Point mutations in an antibody Fv directed at a DUF4258 domain-containing protein

The target is a DUF4258 domain-containing protein.

Target sequence: MDRGFRKVRRDLINALQDGNYLHAARGSIEVKNLLATGEVSAGHLIEVIGAYKGQDHSCSAHHSVPGIAVHVLKKAGWYIKFYFIEPDVWFISVHR

Starting Fv, with heavy (HC) and light (LC) chains each numbered sequentially: VH: EVQLQQSGAELVKPGASVKLSCTASGFTSDNVLYHWVKQRPEQGLEWIGRIFALRGTTKYDPKFQGKATITADTSSNSAYLQLSSLTSEDTAVYYCSRVDLDYLEEYWGQGTLVTVSA VL: DIQMTQSPSSLSASLGGKVTITCKASQDIGSELAWYQHKPGKGPRLLIHYASSLQPGIPSRFSGSGSGRDYSFSISNLEPEDIATYYCLQAYSPWTFGGGTKLEIK

Computed backbone of the complex, before any changes:
């Protein structure tokens, strides 16, 4: 998965740099998303993600549907969950 | 529970156009993808294309460029497939699929038979 | 364009038996592979996503495996309700279905 992760990280960072990111709603359930609240900037998140490696990345098989792979990044207390709909990334969770 | 209802069977002449619909009922959101899939008699499933309803952005299999047009109307929780310049090759059952991107759930319609006959 | 080669095109098997269906992709698809059951008069039914993950409510006698380009799907303890056509789907890129496998119970 490390080869696949390098593409995922690149696409995620590019989307953040270009402002091509949105936040997924889960009905009325409040999800922790520090990027959505503004407590974490896109720039800060790019720096965090830049240090990640393939072992820090997984796909959430329980939440995936065909054509929409849900990605999870975990490292140093961060939990970042997202999926892509080109050109945008959609964040489900961004928190510590 | 979300249900996906497709429009009724169509009997149409060669050269005409047809517009099929796929409507969701129950709790819905605008953050959805709709896929359209074709099955000719005694043949397998073929993906036609999809639309991301919030953006109105589409992708098509190259085989269906110029043949198929997919649209969506979020206010009616509906997606549409328009087929133009109909030929006997377009005789098929057409299925829609709806993917809720907030809950990551997939639903399918019952299919619509289109028969192209002189 | 990713091509999916599904084998066999048809199967005949006995109740209680086991069948295995394969799909080969023209390139690595990163386990973005789903299996569908399709019965006449109904929409397709998603059984397995991400190569091996069973959908909620699908019996454990259905299973999937594989990675890269090569994927397998099996049904054990076959029941009459399993009479259907089965399709793999790659979802790494714009969707491509395999050619389908028609399963009959003899």
């Amino acid at each position: 998965m490390d080869r696949g992760f390098r593409k995922v990280r690149r696409d995620l960072i590019n989307a953040l740099q270009d402002g091509n990111y949105l936040h997924a709603a889960r009905g009325s359930i409040e999800v922790k998303n520090l990027l959505a609240t503004g407590e974490v900037s896109a720039g800060h998140l790019i720096e965090v993600i830049g240090a990640y490696k393939g072992q820090d990345h997984s796909c959430s098989a329980h939440h995936s549907v065909p054509g929409i792979a849900v990605h999870v990044l975990k490292k140093a207390g961060w939990y970042i969950k997202f999926y892509f709909i080109e050109p945008d990334v959609w964040f489900i969770s961004v928190h510590r | 529970e979300v249900q996906l209802q497709q429009s009724g069977a169509e009997l149409v002449k060669p050269g005409a156009s047809v517009k099929l619909s796929c409507t969701a009922s129950g709790f819905t959101s605008d953050n959805v993808l709709y896929h359209w899939v074709k099955q000719r008699p005694e043949q397998g499933l073929e993906w036609i294309g999809r639309i991301f309803a919030l953006r109105g952005t589409t992708k098509y299999d190259p085989k269906f460029q110029g043949k198929a047009t997919i649209t969506a109307d979020t206010s009616s929780n509906s997606a549409y497939l328009q087929l133009s310049s109909l030929t006997s090759e377009d005789t098929a059952v057409y299925y829609c699929s709806r993917v809720d991107l907030d809950y990551l759930e997939e639903y399918w319609g019952q299919g619509t038979l289109v028969t192209v006959s002189a | 364009d990713i091509q999916m080669t599904q084998s066999p095109s048809s199967l005949s098997a006995s109740l209680g038996g086991k069948v295995t269906i394969t799909c080969k992709a023209s390139q690595d698809i990163g386990s973005e592979l789903a299996w569908y059951q399709h019965k006449p008069g109904k929409g397709p039914r998603l059984l397995i996503h991400y190569a091996s993950s069973l959908q909620p409510g699908i019996p454990s006698r259905f299973s999937g495996s594989g990675s890269g380009r090569d994927y397998s799907f099996s049904i054990s303890n076959l029941e009459p309700e399993d009479i259907a056509t089965y399709y793999c789907l790659q979802a790494y890129s714009p969707w491509t279905f395999g050619g389908g496998t028609k399963l009959e119970i003899k």

All structures and binding outcomes described here come from computation, and none has been measured.

1. The binder with HC N31D should bind the target less avidly than the starting design, which serves as the first reference. The mutation puts a negative charge in place of a neutral amide in CDR-H1. Neither design is placed on the target with confidence, so contacts cannot explain the decline, and the reference is retained.

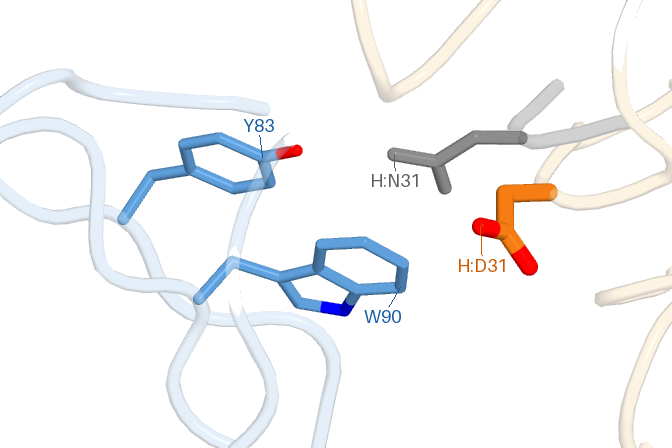
HC N31D near target Tyr83 and Trp90, with the old side chain in gray, the new one in orange and target residues in blue. These views use one predicted model apiece and draw its polar contacts as dashes; the discussion ignores those that don't recur across predictions.

2. Introducing LC A34Y brings no appreciable shift in predicted binding. A methyl group in CDR-L1 becomes a large aromatic ring, but the complex remains too uncertain to show what either touches. The mutation is not kept.

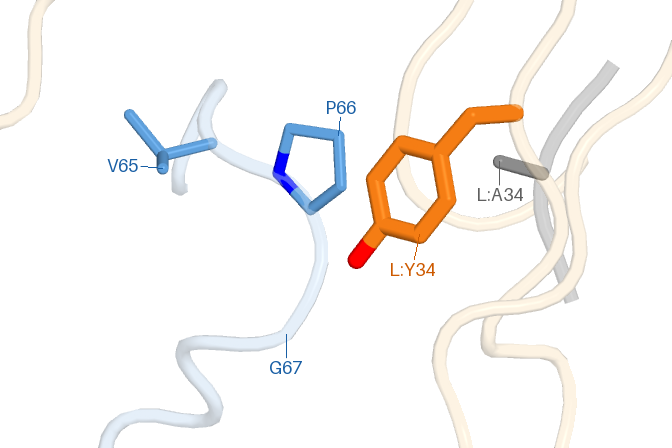
LC A34Y with target Val65, Pro66 and Gly67.

3. With HC N31Y and HC L104Y together, predicted binding goes down. Tyrosines in CDR-H1 and CDR-H3 add aromatic surface without producing a reliable binding mode. The loss cannot be assigned to either one, and both are discarded.

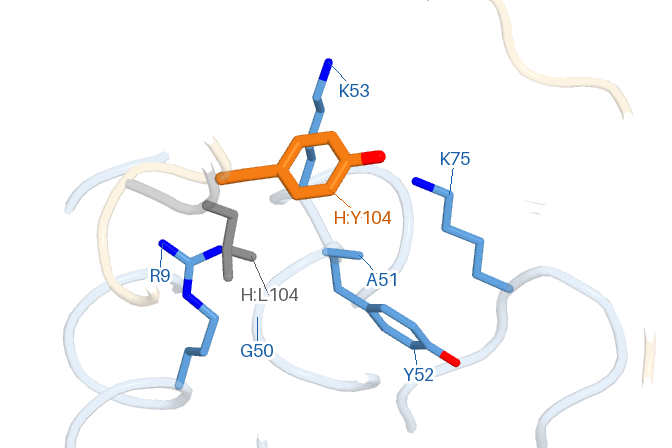
HC L104Y, with the old binder laid onto the new pose, near target Arg9, Gly50, Ala51, Tyr52, Lys53 and Lys75.

4. The consequence of HC D102N for complex formation is a predicted gain, and a defined pose now emerges. HC Asn102, in CDR-H3, rests against target Ala25 and hydrogen-bonds to its backbone, while its own main chain bonds to target Arg26. An amide can donate a hydrogen bond to a backbone carbonyl, whereas a charged aspartate cannot and is costly to bury, which probably explains the preference. This mutant becomes the reference.

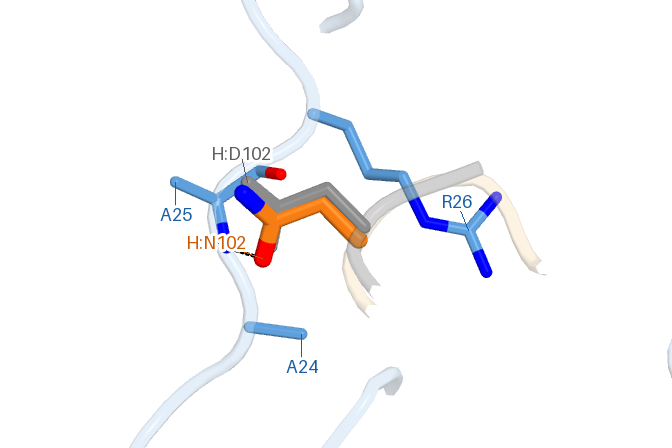
HC D102N with target Ala24, Ala25 and Arg26.

5. The HC Y103F mutant should bind about as avidly as the reference. HC Tyr103 lies against target Arg26 and hydrogen-bonds to the backbone of Arg26 and Gly27; phenylalanine, lacking the hydroxyl, only grazes Ala25 and Arg26. Nearby, HC Leu104 trades target His63 for Val65, and LC His49 releases target Ala61. The tyrosine's bonds thus appear dispensable, although nothing is gained by removing them and the reference stands.

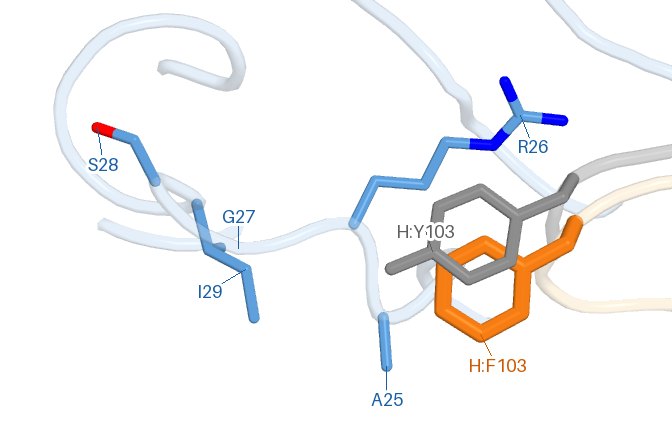
HC Y103F with the target segment from Ala25 to Ile29.

6. Introducing HC L104N causes a steep decline in predicted binding. In the reference this CDR-H3 leucine packs against target His63, and with asparagine there is no longer a credible pose. The two side chains are similar in size, so the likely cause is a polar amide in a place that calls for nonpolar surface. Leucine is retained.

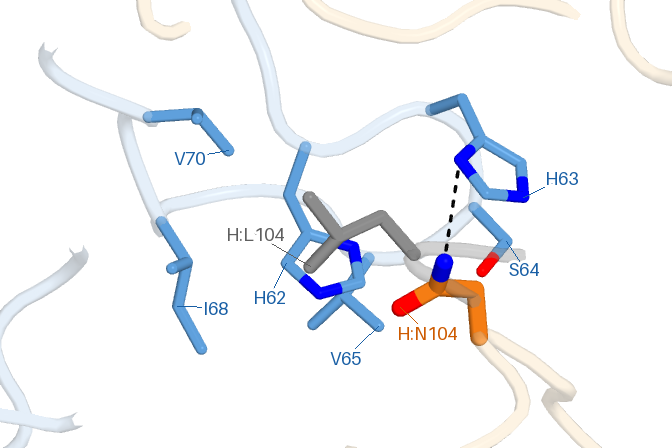
HC L104N with target His62, His63, Ser64, Val65, Ile68 and Val70.

7. When HC N102D is combined with LC S53N, predicted binding falls sharply. The hydrogen bonds from HC Asn102 to target Ala25 and Arg26 disappear along with the defined pose. LC Ser53, in CDR-L2, only brushes target Ala61 in the reference. The return of aspartate is the likelier cause, since mutant 4 isolates that exchange in the opposite direction, but a contribution from LC S53N is not excluded. Neither is kept.

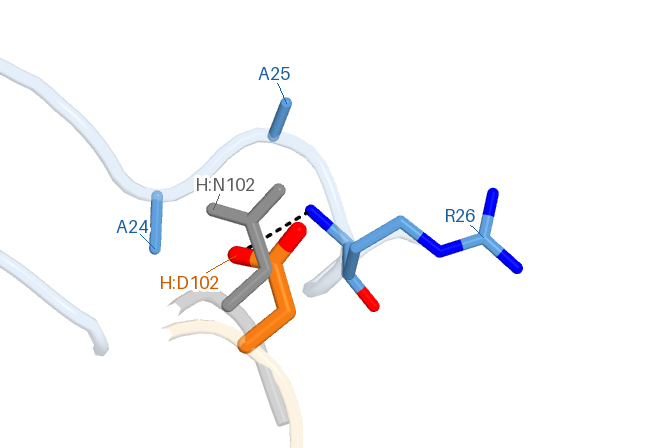
HC N102D with target Ala24, Ala25 and Arg26.

8. For HC N31K, the modelled effect on complex formation is a gain. Both asparagine and lysine pack against target Trp90, but the surrounding contacts rearrange. HC Leu33 reaches target Ile85, HC Arg55 reaches Pro87, and HC Leu101 moves from Ile68 to Trp90, which HC Leu54 leaves. Lysine's long aliphatic stem may suit the indole ring, and its charge may complement a region bearing target Glu86 and Asp88, although it forms no salt bridge. That reading agrees with the decline seen for aspartate in mutant 1. This mutant becomes the reference.

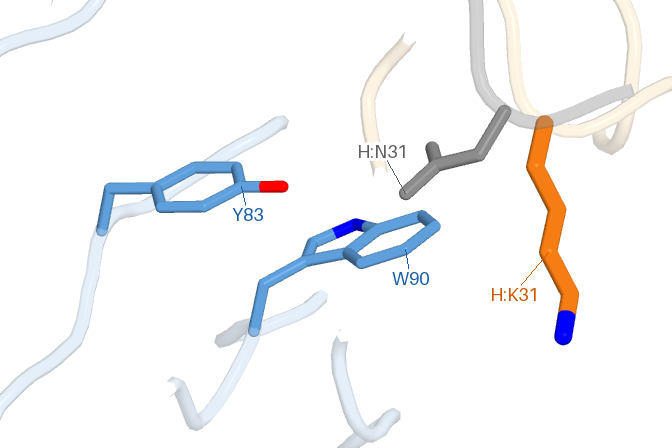
HC N31K with target Tyr83 and Trp90.

9. The binder with LC D28Q should bind with much the same avidity as the reference. Neither aspartate nor glutamine at this CDR-L1 position makes a persistent contact with the target, so removing the charge presumably matters little. The reference is unchanged.

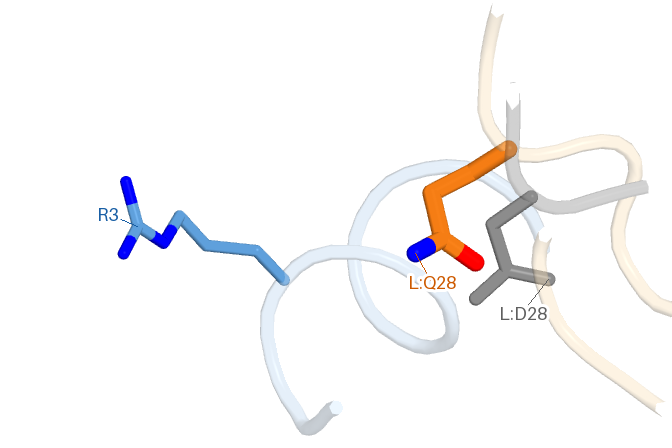
LC D28Q with target Arg3.

10. Introducing HC K31V with LC Y92D lowers predicted binding. HC Val31 still packs against target Trp90, but the contacts that HC Leu33, Arg55 and Leu101 acquired with lysine are lost. HC Leu101 turns toward target Ile68 and Tyr83, and HC Val99 meets Val65. In CDR-L3, aspartate gives up the contact of LC Tyr92 with target Met1. The reversal suggests that merely touching Trp90 from HC position 31 is not enough, but either mutation could account for the decline, and both are dropped.

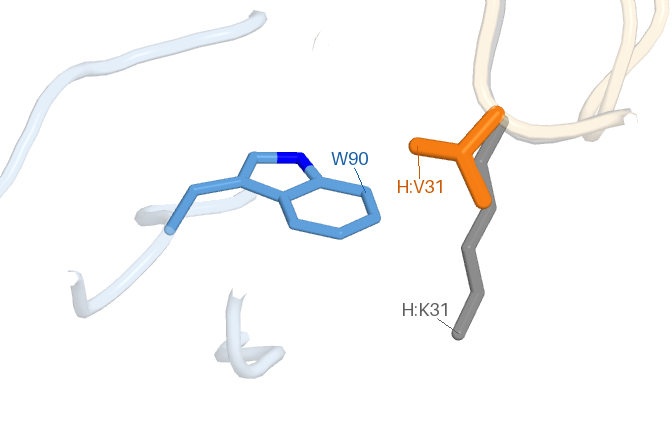
HC K31V with target Trp90.

11. With LC Y50A and LC S93Q, predicted binding stays essentially level. Removing the CDR-L2 ring ends its packing against target Ala61, and glutamine in CDR-L3 loses the serine's faint contact with target Met1. HC Arg55 also leaves target Pro87, and LC His49 loses a hydrogen bond to target Ser64. These contacts seem to contribute little, unless the two mutations offset each other. The pair is not carried forward.

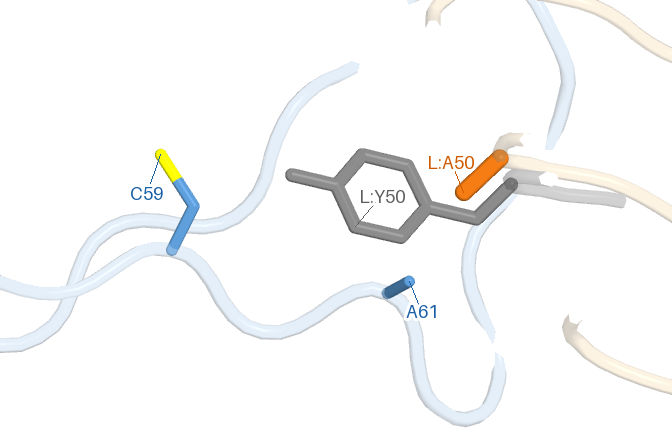
LC Y50A with target Cys59 and Ala61.

12. The predicted consequence of HC L104I is no real difference in binding. Leucine packs against target His63, Ile68 and Tyr83; isoleucine keeps these partners and adds Ser64 and Val65. HC Leu101 gains target Tyr83, and LC His49 gains Val65 and Pro66. Against this, HC Tyr103 loses its bonds to the backbone of target Arg26 and Gly27, and LC Ala34 leaves Pro66. The site appears to accept either branched aliphatic residue, and leucine stays.

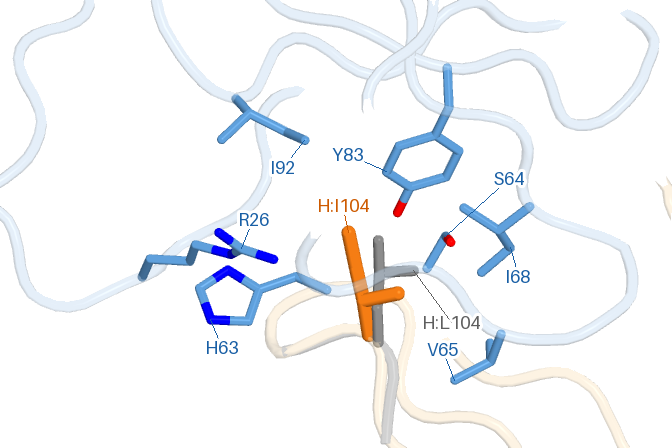
HC L104I with target Arg26, His63, Ser64, Val65, Ile68, Tyr83 and Ile92.

13. The HC L101N mutant should bind far less avidly than the reference. HC Leu101, in CDR-H3, packs against target Ile85 and Trp90 and hydrogen-bonds through its main chain to target Tyr83. With asparagine, the binder can no longer be placed reliably. The main chain could in principle still form that bond, so the loss probably reflects a polar side chain facing the hydrophobic surface of the target's strands. The mutation is rejected.

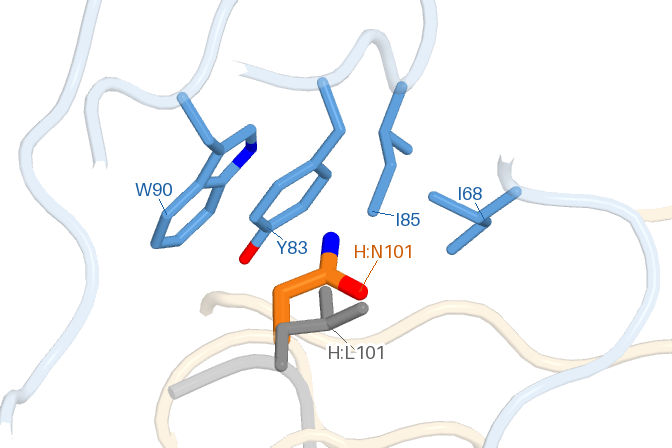
HC L101N with target Ile68, Tyr83, Ile85 and Trp90.

14. Introducing HC L104F produces a decline in predicted binding. Phenylalanine retains the leucine's contacts with target His63, Ile68 and Tyr83, adds Arg26 and Val65, and forms a main-chain hydrogen bond to Ser64. HC Val99 also reaches target Val65. However, HC Asn102 loses its packing against target Ala24 and its bond to Arg26, and HC Tyr103 loses its bond to the Arg26 backbone. The larger ring probably displaces the neighbouring part of CDR-H3, so wider contact at one position comes at the expense of HC Asn102. The reference is retained.

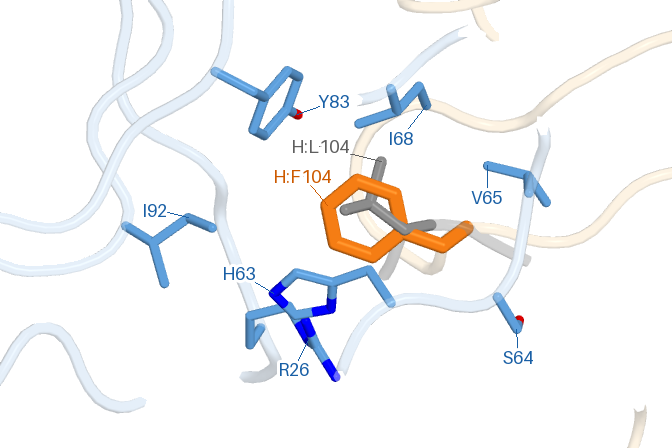
HC L104F with target Arg26, His63, Ser64, Val65, Ile68, Tyr83 and Ile92.

15. With HC F52L and LC W95H together, predicted binding goes up. In CDR-H2, phenylalanine packs against target Ile85 and Trp90, whereas leucine only skims Ile85. In CDR-L3, tryptophan packs against target Pro66, whereas histidine lightly touches Pro66 and Gly67. The new contacts arise elsewhere: HC Lys31 hydrogen-bonds to the backbone of target His23, HC Leu54 returns to Trp90, and HC Val99 meets Val65. Lost are the contact of HC Arg55 with target Pro87, the bond from HC Tyr103 to the Arg26 backbone, and a bond from LC His49 to Ser64. Smaller side chains may let the surrounding loops settle more favourably, but neither mutation can be credited alone. Both enter the reference.

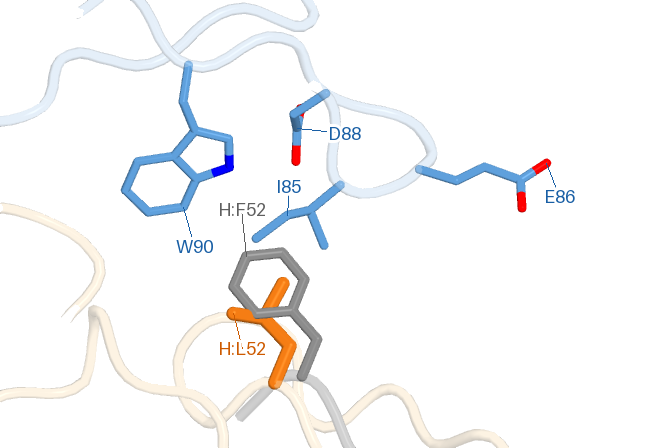
HC F52L with target Ile85, Glu86, Asp88 and Trp90.

16. For HC L101Y, the computed effect on complex formation is a large loss. The leucine's packing against target Ile85 and Trp90 and its main-chain bond to Tyr83 give way to an uncertain pose. Tyrosine offers ample nonpolar surface but is bulkier and carries a hydroxyl. Taken with mutant 13, this suggests that the site needs a side chain that is both compact and nonpolar. The mutation is discarded.

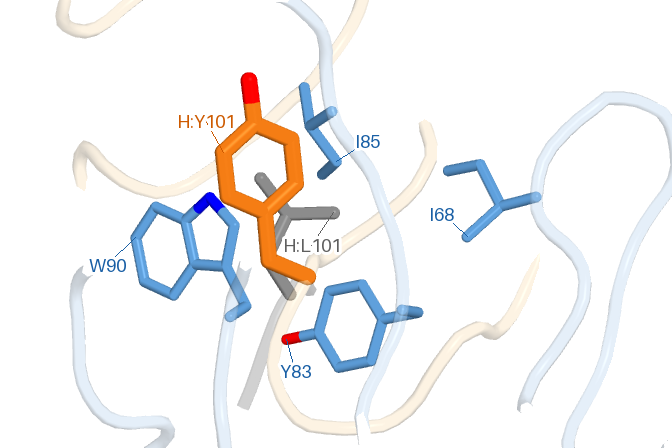
HC L101Y with target Ile68, Tyr83, Ile85 and Trp90.

The best design overall is mutant 15, which carries HC N31K, HC F52L, HC D102N and LC W95H. It is predicted to bind far better than the starting design, although its interface is modelled with only moderate confidence.

Final sequence: VH: EVQLQQSGAELVKPGASVKLSCTASGFTSDKVLYHWVKQRPEQGLEWIGRILALRGTTKYDPKFQGKATITADTSSNSAYLQLSSLTSEDTAVYYCSRVDLNYLEEYWGQGTLVTVSA VL: DIQMTQSPSSLSASLGGKVTITCKASQDIGSELAWYQHKPGKGPRLLIHYASSLQPGIPSRFSGSGSGRDYSFSISNLEPEDIATYYCLQAYSPHTFGGGTKLEIK

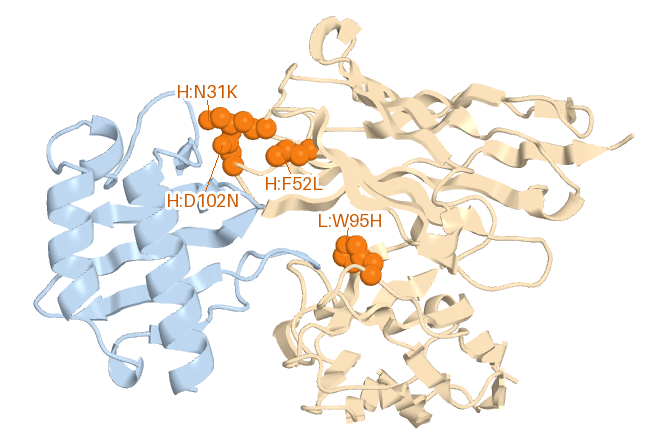
The final complex, with the target in pale blue, the binder in pale orange and side chains that differ from the start as orange spheres.

The predictions favor a binder whose CDR-H3 joins the target's hydrophobic strand surface to the adjacent loops. HC position 101 needs leucine's compact, nonpolar shape against target Ile85 and Trp90. HC position 102 favors a neutral amide able to bond to the backbone of target Ala25. HC position 104 takes leucine or isoleucine against target Ile68 and Tyr83, while HC position 103 accepts tyrosine or phenylalanine.

Around this core, the models favor lysine at HC position 31, beside target Trp90 and His23, and the smaller HC Leu52 and LC His95 as a pair. HC Leu33 and Leu54 extend the hydrophobic contact, HC Arg55 forms a salt bridge with target Asp88, and LC Ala34, Leu46, His49, Leu89 and Ala91 surround target Pro66, although the value of these supporting contacts is not isolated.

The predictions disfavor aspartate at HC positions 31 and 102, asparagine at HC positions 101 and 104, and aromatic bulk at those same two leucine sites. Against this target, side chains that fit while preserving the CDR-H3 contacts with the Ala24 to Arg26 loop appear to serve better than those that simply touch more surface.